Engineer: The target is a cupin domain-containing protein from Acidobacteriota.

Target sequence: MSSLPRLYQWDEIALEKVTEMVARKVVVGDREMLAQVYLKQGTLVPLHEHESEQMTYVLQGALRFLVDGEELTVREGEVLRIPGHRAHQVVALEDTFVLGVFSPVRNAVTA

Starting nanobody: DVQLQASGGGSVQAGGSLRLSCVASQNISSLGLMGWYRQVPGSQRERVALIFDDITSYAGSVEGRFTISRDNAKNSIYLQMNNLKPEDSAVYYCRAINLQSYWGQGTQVTVSS

This is the structural model for those sequences.
Amino acid sequence: MSSLPRLYQWDEIALEKVTEMVARKVVVGDREMLAQVYLKQGTLVPLHEHESEQMTYVLQGALRFLVDGEELTVREGEVLRIPGHRAHQVVALEDTFVLGVFSPVRNAVTA
Amino acid sequence: DVQLQASGGGSVQAGGSLRLSCVASQNISSLGLMGWYRQVPGSQRERVALIFDDITSYAGSVEGRFTISRDNAKNSIYLQMNNLKPEDSAVYYCRAINLQSYWGQGTQVTVSS
């Protein structure tokens, strides 16, 4: 019974305000998670890394990543894949809304 | 597909107010980010206001004058525009973003000095 299909509706998932500048809603499966993330312009997500491979799909706005010593700007309609354990820093260049995909499931230690 | 219908545009003198409405074809509580954009001829669309759950975001040029709101029961979002200025004249579009973007038809706002 624990493996039954589950339908999630984003509007029924509680919004978590991680900081004054970052809010998210998450759906957690066994092997992956989805996150809707809002980042207010100027948000700095400090340099960090995690086990999970990350795909960041920018739905509105723009993020500047620092990965492997390079700056990469990800804009509306673009996706950045970051392999697991790869350190990265992020700055929101404008108010930004993203869909994040993580595998395996990521601990929510950092936003 | 999501269909959005924007209305409420018109002509008004500077200092006046207008309220735009955008009605969605499905339950807007299941839509992610929604908002209003505007465009003058020859320019790109610019963000005016966004709403995500209870979080709102405004372009600096309209902050304090415009208010975005949502009424889930009427499947609608609204833009209350106060203290309008000639530079607010544009075609205003509503937008819904989930995994893809949906745009409404534009509604013209004209502010005369």

Every structure and outcome here comes from computational prediction, not from experiment.

The first step mutates serine 29 to arginine, numbering sequentially along each chain. This CDR1 serine touches and hydrogen-bonds to target Asp11. Does that improve or worsen binding?

Analyst: Neither; the prediction looks neutral. The arginine rests against Asp11 but loses the hydrogen bond, with no salt bridge to replace it. The starting design remains the parent.

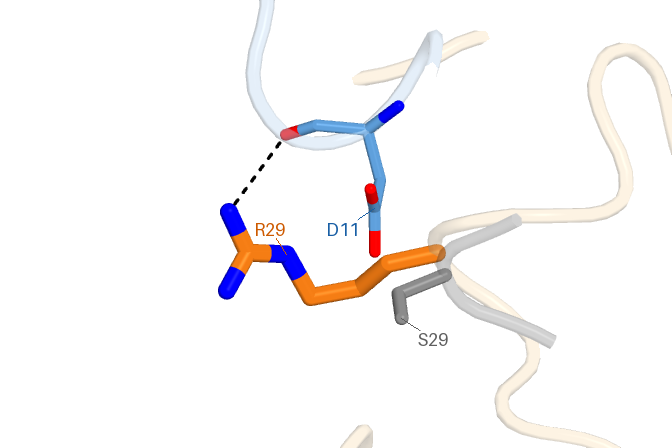
Serine 29 to arginine beside Asp11, with the old side chain gray, the new one orange and target residues blue. Only one of the repeated predictions is pictured each time, with dashes for its possible hydrogen bonds; a bond that most other predictions lack is treated as absent in the text.

Engineer: In CDR2, phenylalanine 52 to tyrosine. The ring sits against target Leu15, Gln36, Tyr38 and Phe97. Is this variant predicted to bind more strongly?

Analyst: Yes, it appears to, and it becomes the parent. Tyrosine keeps that packing and adds a hydrogen bond to Gln36. Its hydroxyl probably suits the polar edge of an otherwise greasy patch.

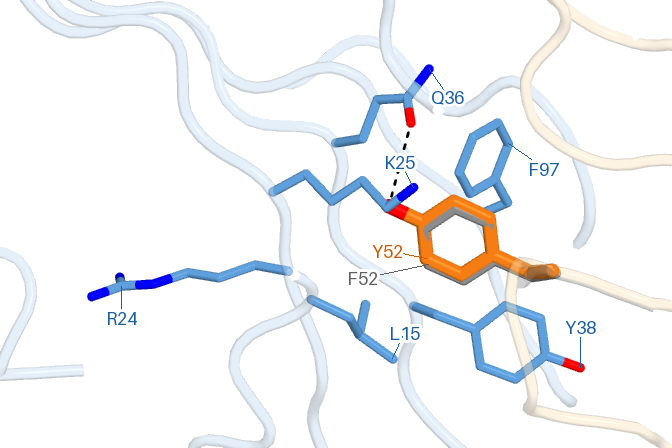
Phenylalanine 52 to tyrosine among target Leu15, Gln36, Tyr38 and Phe97.

Engineer: Does leucine 50 to phenylalanine, at a CDR2 position touching target Gln60, undermine what the parent does well?

Analyst: Yes, predicted binding weakens, so Leu50 stays. The ring adds contact with target Tyr38 and Asp95, but binder Leu33 leaves Tyr38 and binder Ile97 leaves target Phe97. The extra bulk may displace its neighbours.

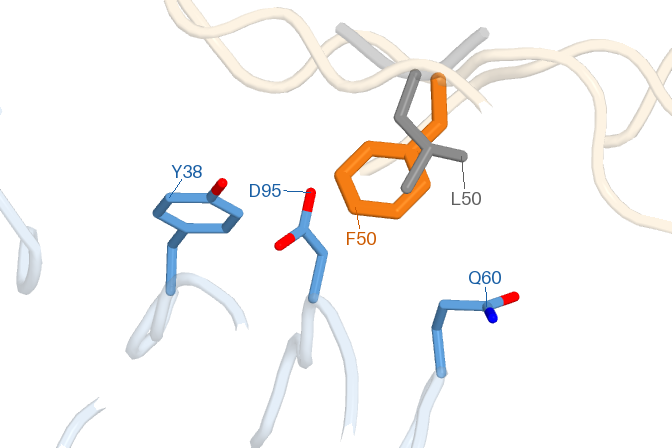
Leucine 50 to phenylalanine near target Tyr38, Gln60 and Asp95.

Engineer: Tyrosine 52 to glutamate replaces the ring that bonds to target Gln36 and lies on the patch around it. How would you characterise the impact on the bound state?

Analyst: It is predicted to be severely destabilised, and the mutation is dropped. No reliable binding arrangement emerges. A charged carboxylate is probably a poor partner for target Leu15 and Phe97.

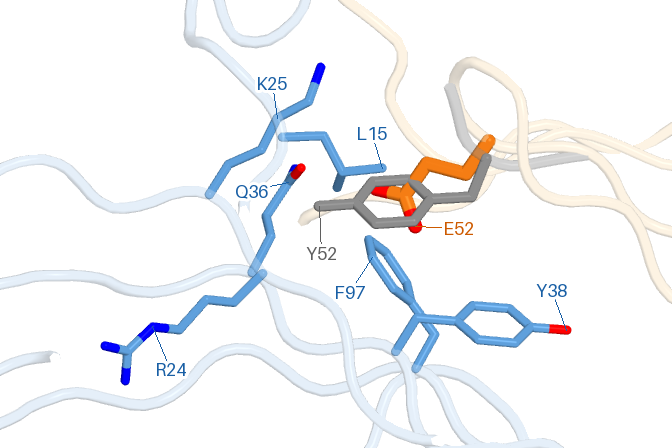
Tyrosine 52 to glutamate, overlaid on the parent's pose, near target Leu15, Gln36, Tyr38 and Phe97.

Engineer: Could glycine 32 to tryptophan cost the binder some grip? That CDR1 glycine only grazes target Gln36 and Phe97.

Analyst: No, the predicted grip tightens greatly, making this the parent. Tryptophan lies against target Trp10, Gln36, Leu59 and Phe97, apparently filling a largely hydrophobic space that glycine leaves empty. Binder Leu99 also reaches target Tyr57, though binder Ile97 slips off Phe97.

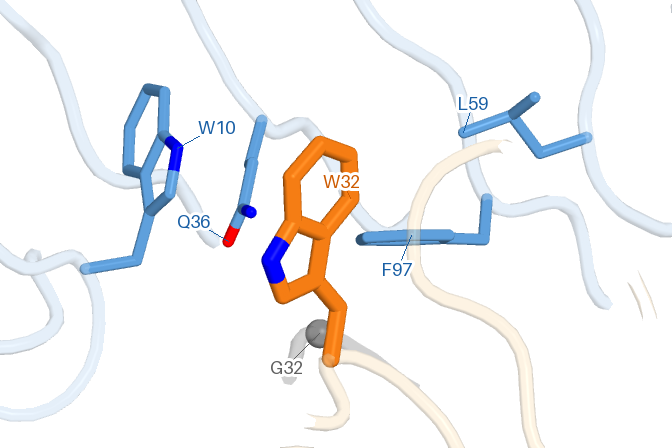
Glycine 32 to tryptophan among target Trp10, Gln36, Leu59 and Phe97.

Engineer: On this parent, does serine 29 to arginine help or hurt? The serine still hydrogen-bonds to target Asp11.

Analyst: Neither, by prediction, so the parent stands. This time arginine forms a salt bridge with Asp11, but trading one polar interaction for another seems to gain little.

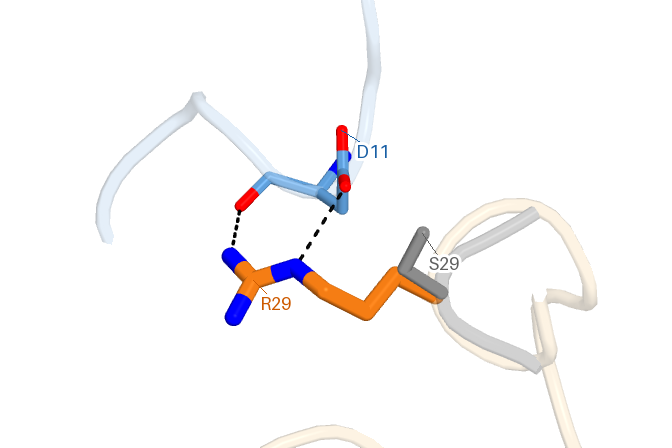
Serine 29 to arginine next to target Asp11.

Engineer: Next come tryptophan 32 to histidine, aspartate 54 to leucine and leucine 99 to methionine. Trp32 covers the patch by target Trp10, Asp54 in CDR2 pairs with target Lys17, and Leu99 in CDR3 touches target Tyr57. Is stronger binding predicted?

Analyst: No, it appears far weaker, and none is kept. Histidine hydrogen-bonds to Gln36 and touches Trp10 but misses target Leu59 and Phe97. Leu54 loses the salt bridge. Methionine contacts target Tyr57 and Leu99, with a backbone hydrogen bond to Tyr57. The smaller ring and lost charge are plausible causes, but can't be separated.

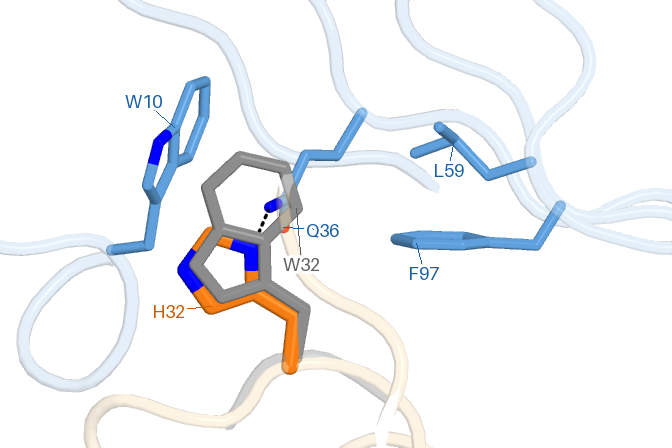
Tryptophan 32 to histidine beside target Trp10, Gln36, Leu59 and Phe97.

Engineer: Now tryptophan 32 to phenylalanine, tyrosine 52 to leucine and aspartate 53 to glycine. Both rings contact target Gln36 and Phe97, while Asp53 in CDR2 touches target Leu15 and pairs with Lys25. Does this set compromise the parent?

Analyst: Yes, predicted binding suffers badly, and the set is discarded. The model finds no convincing complex. Shrinking both aromatics while removing a salt bridge probably takes away too much, though no single mutation can be blamed.

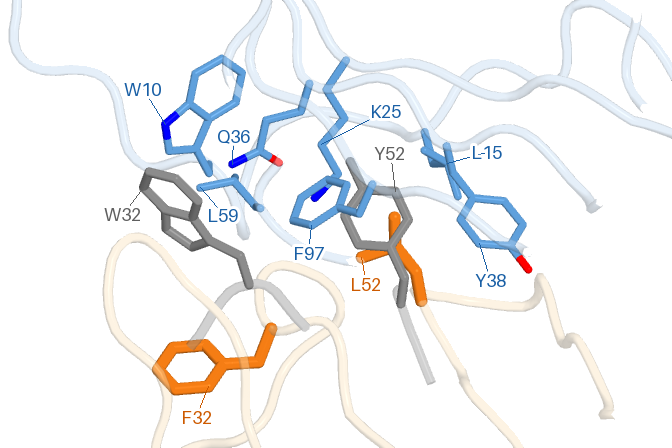
Tyrosine 52 to leucine and tryptophan 32 to phenylalanine near target Trp10, Leu15, Gln36, Tyr38 and Phe97.

Engineer: How does the bound state respond to serine 29 to arginine, leucine 31 to phenylalanine and leucine 50 to phenylalanine together? Ser29 bonds to target Asp11, Leu31 in CDR1 has no steady contact, and Leu50 now touches target Tyr38 and Gln60.

Analyst: It is predicted to be stabilised, and all three enter the parent. Arg29 forms a salt bridge with Asp11, Phe50 adds target Asp95, and Phe31 makes no lasting contact. Binder Ile55 and Ser57 gain packing on target Lys17 and Asp95 respectively, while binder Leu33 leaves Gln60. Alone, Arg29 is neutral and Phe50 hurts an earlier parent, so credit goes only to the combination.

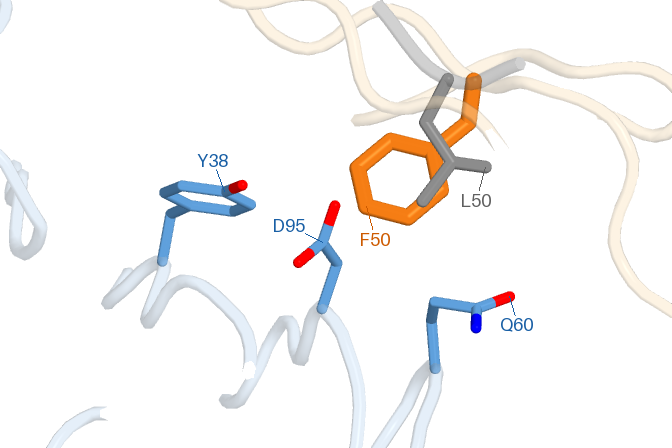
Leucine 50 to phenylalanine beside target Tyr38, Gln60 and Asp95.

Engineer: Could isoleucine 55 to alanine loosen the hold? This CDR2 side chain nestles against target Leu15, Lys17 and Tyr38.

Analyst: Yes, the modelled hold loosens sharply, so Ile55 stays. Alanine reaches only Tyr38, and a new backbone hydrogen bond from binder Thr56 to that residue doesn't compensate. Hydrophobic bulk seems to matter here.

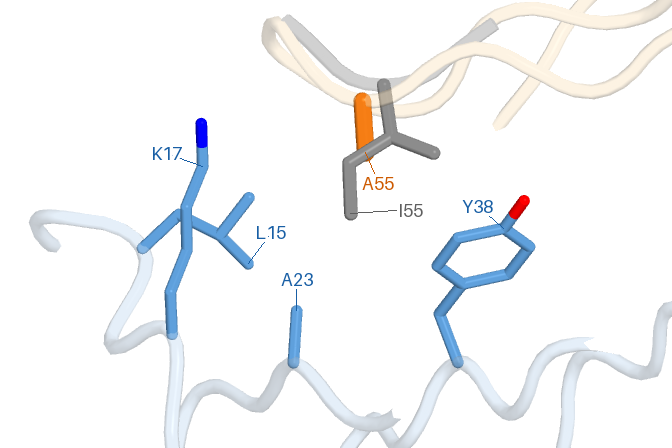
Isoleucine 55 to alanine near target Leu15, Lys17, Ala23 and Tyr38.

Engineer: In CDR3, asparagine 98 only brushes target Leu59. Is asparagine 98 to arginine better or worse for binding?

Analyst: The prediction is about level, and the parent is retained. Arginine finds no steady partner, perhaps facing solvent, though binder Arg95 gains a hydrogen bond to Leu59's backbone.

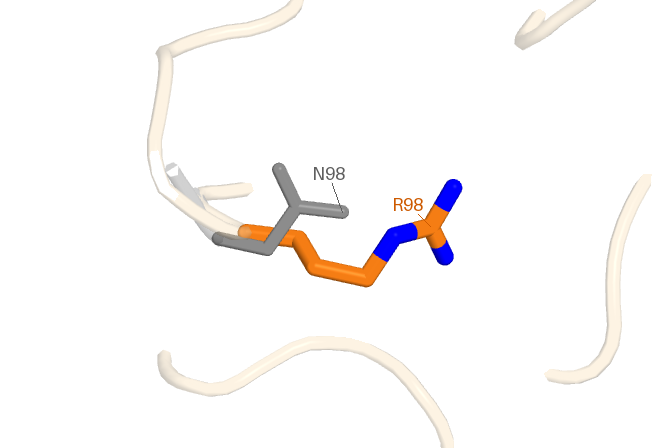
Asparagine 98 to arginine, with no target residue close enough to draw.

Engineer: From that same glancing contact, is asparagine 98 to threonine expected to bind more strongly?

Analyst: No, it appears much weaker and is set aside. Threonine also just brushes Leu59, so its own contacts don't explain this. However, binder Trp32 loses target Trp10, Gln36 and Leu59, while binder Phe31 moves onto target Trp10 and Asp11. The branched side chain may indirectly rearrange CDR1.

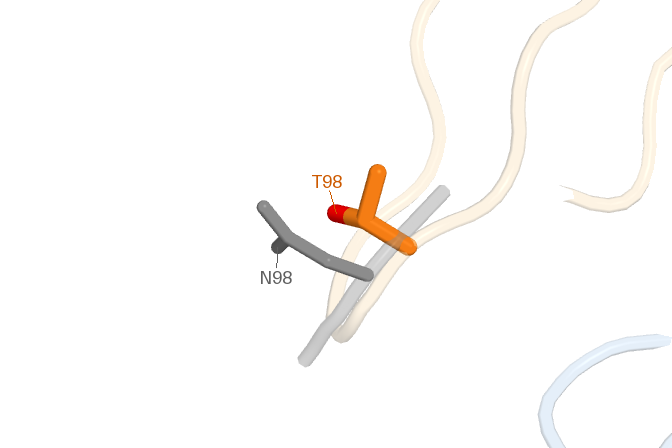
Asparagine 98 to threonine, with no target residue near enough to show.

Engineer: Binder Leu99 now hydrogen-bonds to target Tyr57 through its backbone. Does leucine 99 to valine undermine that?

Analyst: No, it keeps pace in the prediction, and the parent is unchanged. Valine makes the same bond, which presumably depends little on the side chain.

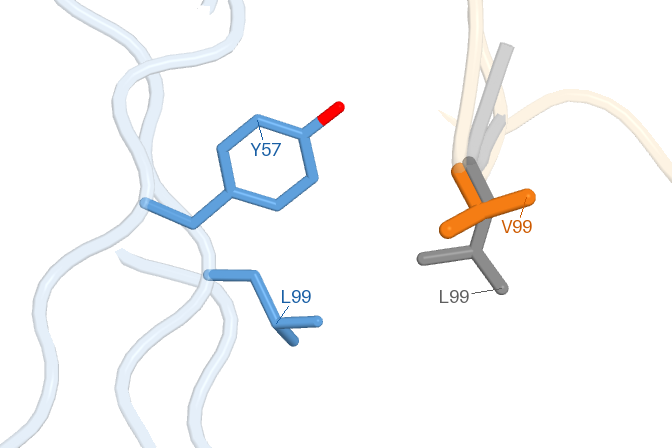
Leucine 99 to valine near the target's Tyr57 and Leu99.

Engineer: What does serine 57 to leucine do to the bound state? This CDR2 serine touches and hydrogen-bonds to target Asp95.

Analyst: The modelled complex is greatly destabilised, so serine stays. Leucine cannot donate that bond and rests on target Tyr38 instead. Binder Arg95 also loses its bond to target Gln60, and a new salt bridge from binder Arg47 to target Glu94 brings no rescue. A small polar residue apparently fits best.

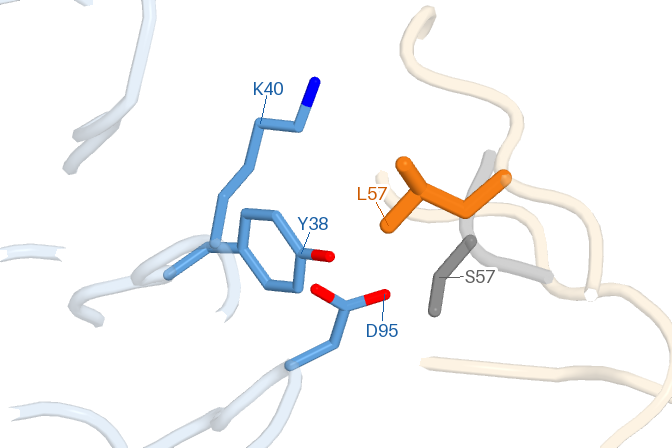
Serine 57 to leucine near target Tyr38, Lys40 and Asp95.

Engineer: Could tyrosine 52 to alanine cost some grip, given the ring's contacts with target Leu15, Gln36, Tyr38 and Phe97?

Analyst: Yes, the predicted grip loosens, and Tyr52 is kept. Alanine retains only Tyr38, and binder Asp54 and Ile55 both let go of target Lys17, suggesting the ring also positions its loop. The setback is milder than with glutamate on an earlier parent, perhaps because no charge is introduced.

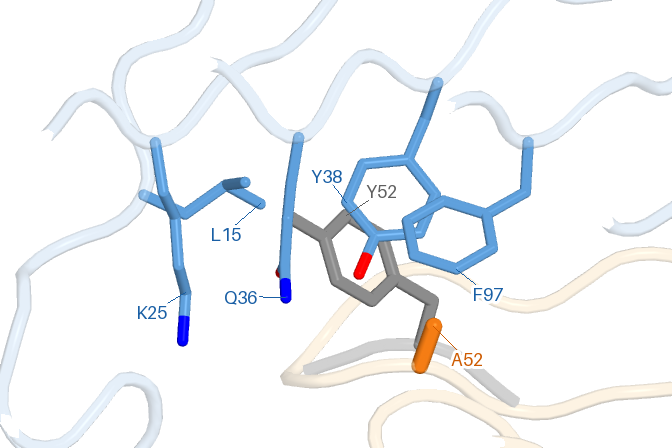
Tyrosine 52 to alanine amid target Leu15, Gln36, Tyr38 and Phe97.

Engineer: Does tyrosine 58 to aspartate improve or worsen binding? This CDR2 tyrosine scarcely reaches target Asp95.

Analyst: It worsens predicted binding and isn't adopted. Aspartate has no steady contact. Binder Ile55, Ser57 and Arg95 each lose contact with the target, although binder Arg47 picks up target Gln60 and Glu94. Negative charge near Asp95 may shift the fit.

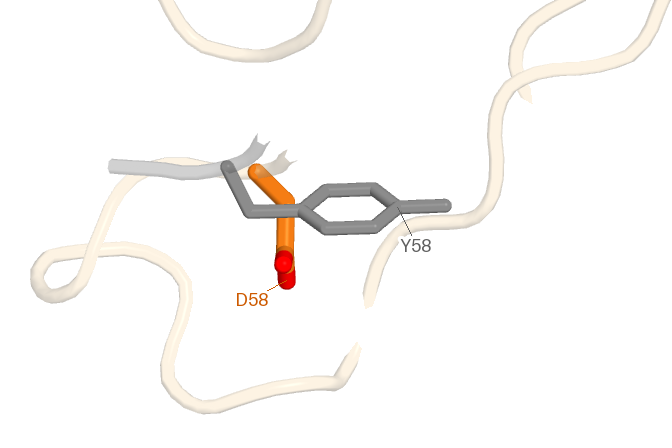
Tyrosine 58 to aspartate, with no target residue within drawing range.

Engineer: Consider aspartate 53 to phenylalanine with, in CDR3, arginine 95 to isoleucine and isoleucine 97 to tryptophan. Asp53 pairs with target Lys25, Arg95 engages target Gln60 and Glu76, and Ile97 skims target Leu59 and Gln60. Is tighter binding predicted?

Analyst: No, it appears far weaker, and the parent stands. No trustworthy pose is found. Losing both salt bridges could be responsible, as could crowding by tryptophan; this step can't distinguish them.

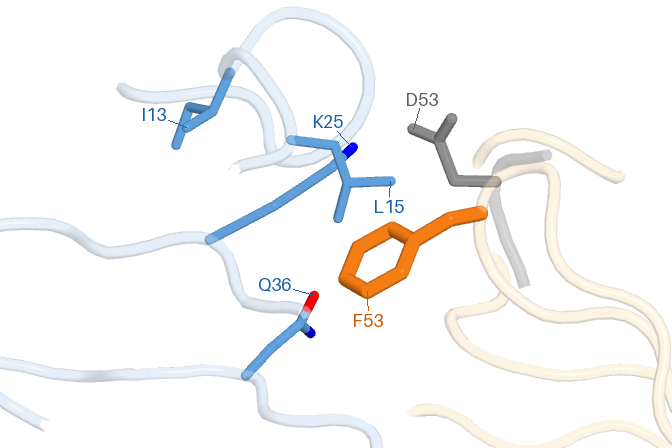
Aspartate 53 to phenylalanine near target Ile13, Leu15, Lys25 and Gln36.

Engineer: Does aspartate 53 to phenylalanine alone undermine the parent? Besides pairing with target Lys25, the aspartate packs against it and Leu15.

Analyst: Yes, predicted binding falls steeply, so Asp53 stays. Phenylalanine touches both residues but forms no salt bridge, and binder Ile55 loses target Lys17. Packing apparently cannot replace the charge.

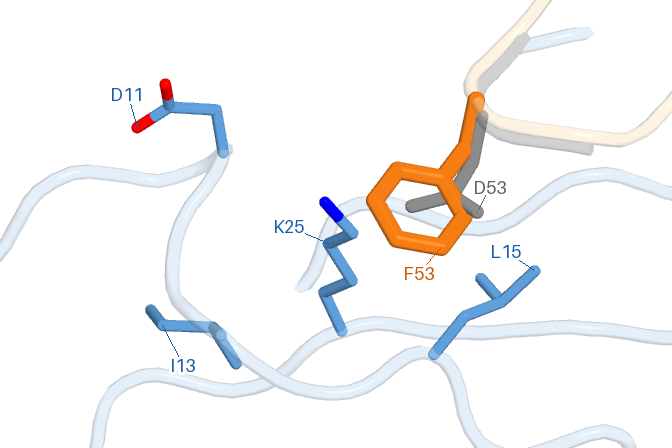
Aspartate 53 to phenylalanine beside target Asp11, Ile13, Leu15 and Lys25.

Engineer: Which design is best overall, and what does this target want?

Analyst: The best carries Arg29, Phe31, Trp32, Phe50 and Tyr52. It is predicted to bind far better than the start, with a confidently modelled interface.

Final sequence: DVQLQASGGGSVQAGGSLRLSCVASQNIRSFWLMGWYRQVPGSQRERVAFIYDDITSYAGSVEGRFTISRDNAKNSIYLQMNNLKPEDSAVYYCRAINLQSYWGQGTQVTVSS

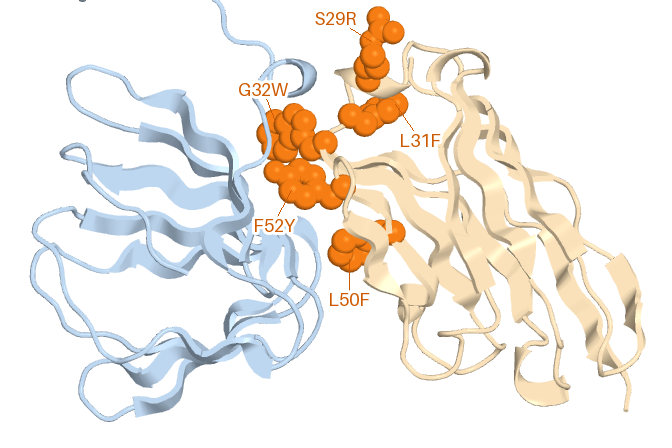
The final complex, with the target pale blue, the binder pale orange and side chains differing from the start as orange spheres.

The predictions favor large aromatics around target Gln36 and Phe97: tryptophan at binder position 32, reaching target Trp10 and Leu59, and tyrosine at 52, hydrogen-bonding to Gln36. Beside them, position 55 needs hydrophobic bulk against target Leu15 and Tyr38.

They also favor matched polar partners: binder Asp53 for target Lys25, and a small hydrogen-bond donor at 57 for target Asp95. Binder Asp54 pairs with target Lys17 and binder Arg95 with target Glu76, though neither is changed alone. Arg29, Phe31 and Phe50 are supported only as a group, and position 99 tolerates valine.

The predictions argue against shrinking 52 or 55, acids at 52 or 58, and hydrophobic replacements at 53 or 57. They also disfavor threonine at 98, even though that position hardly meets the target.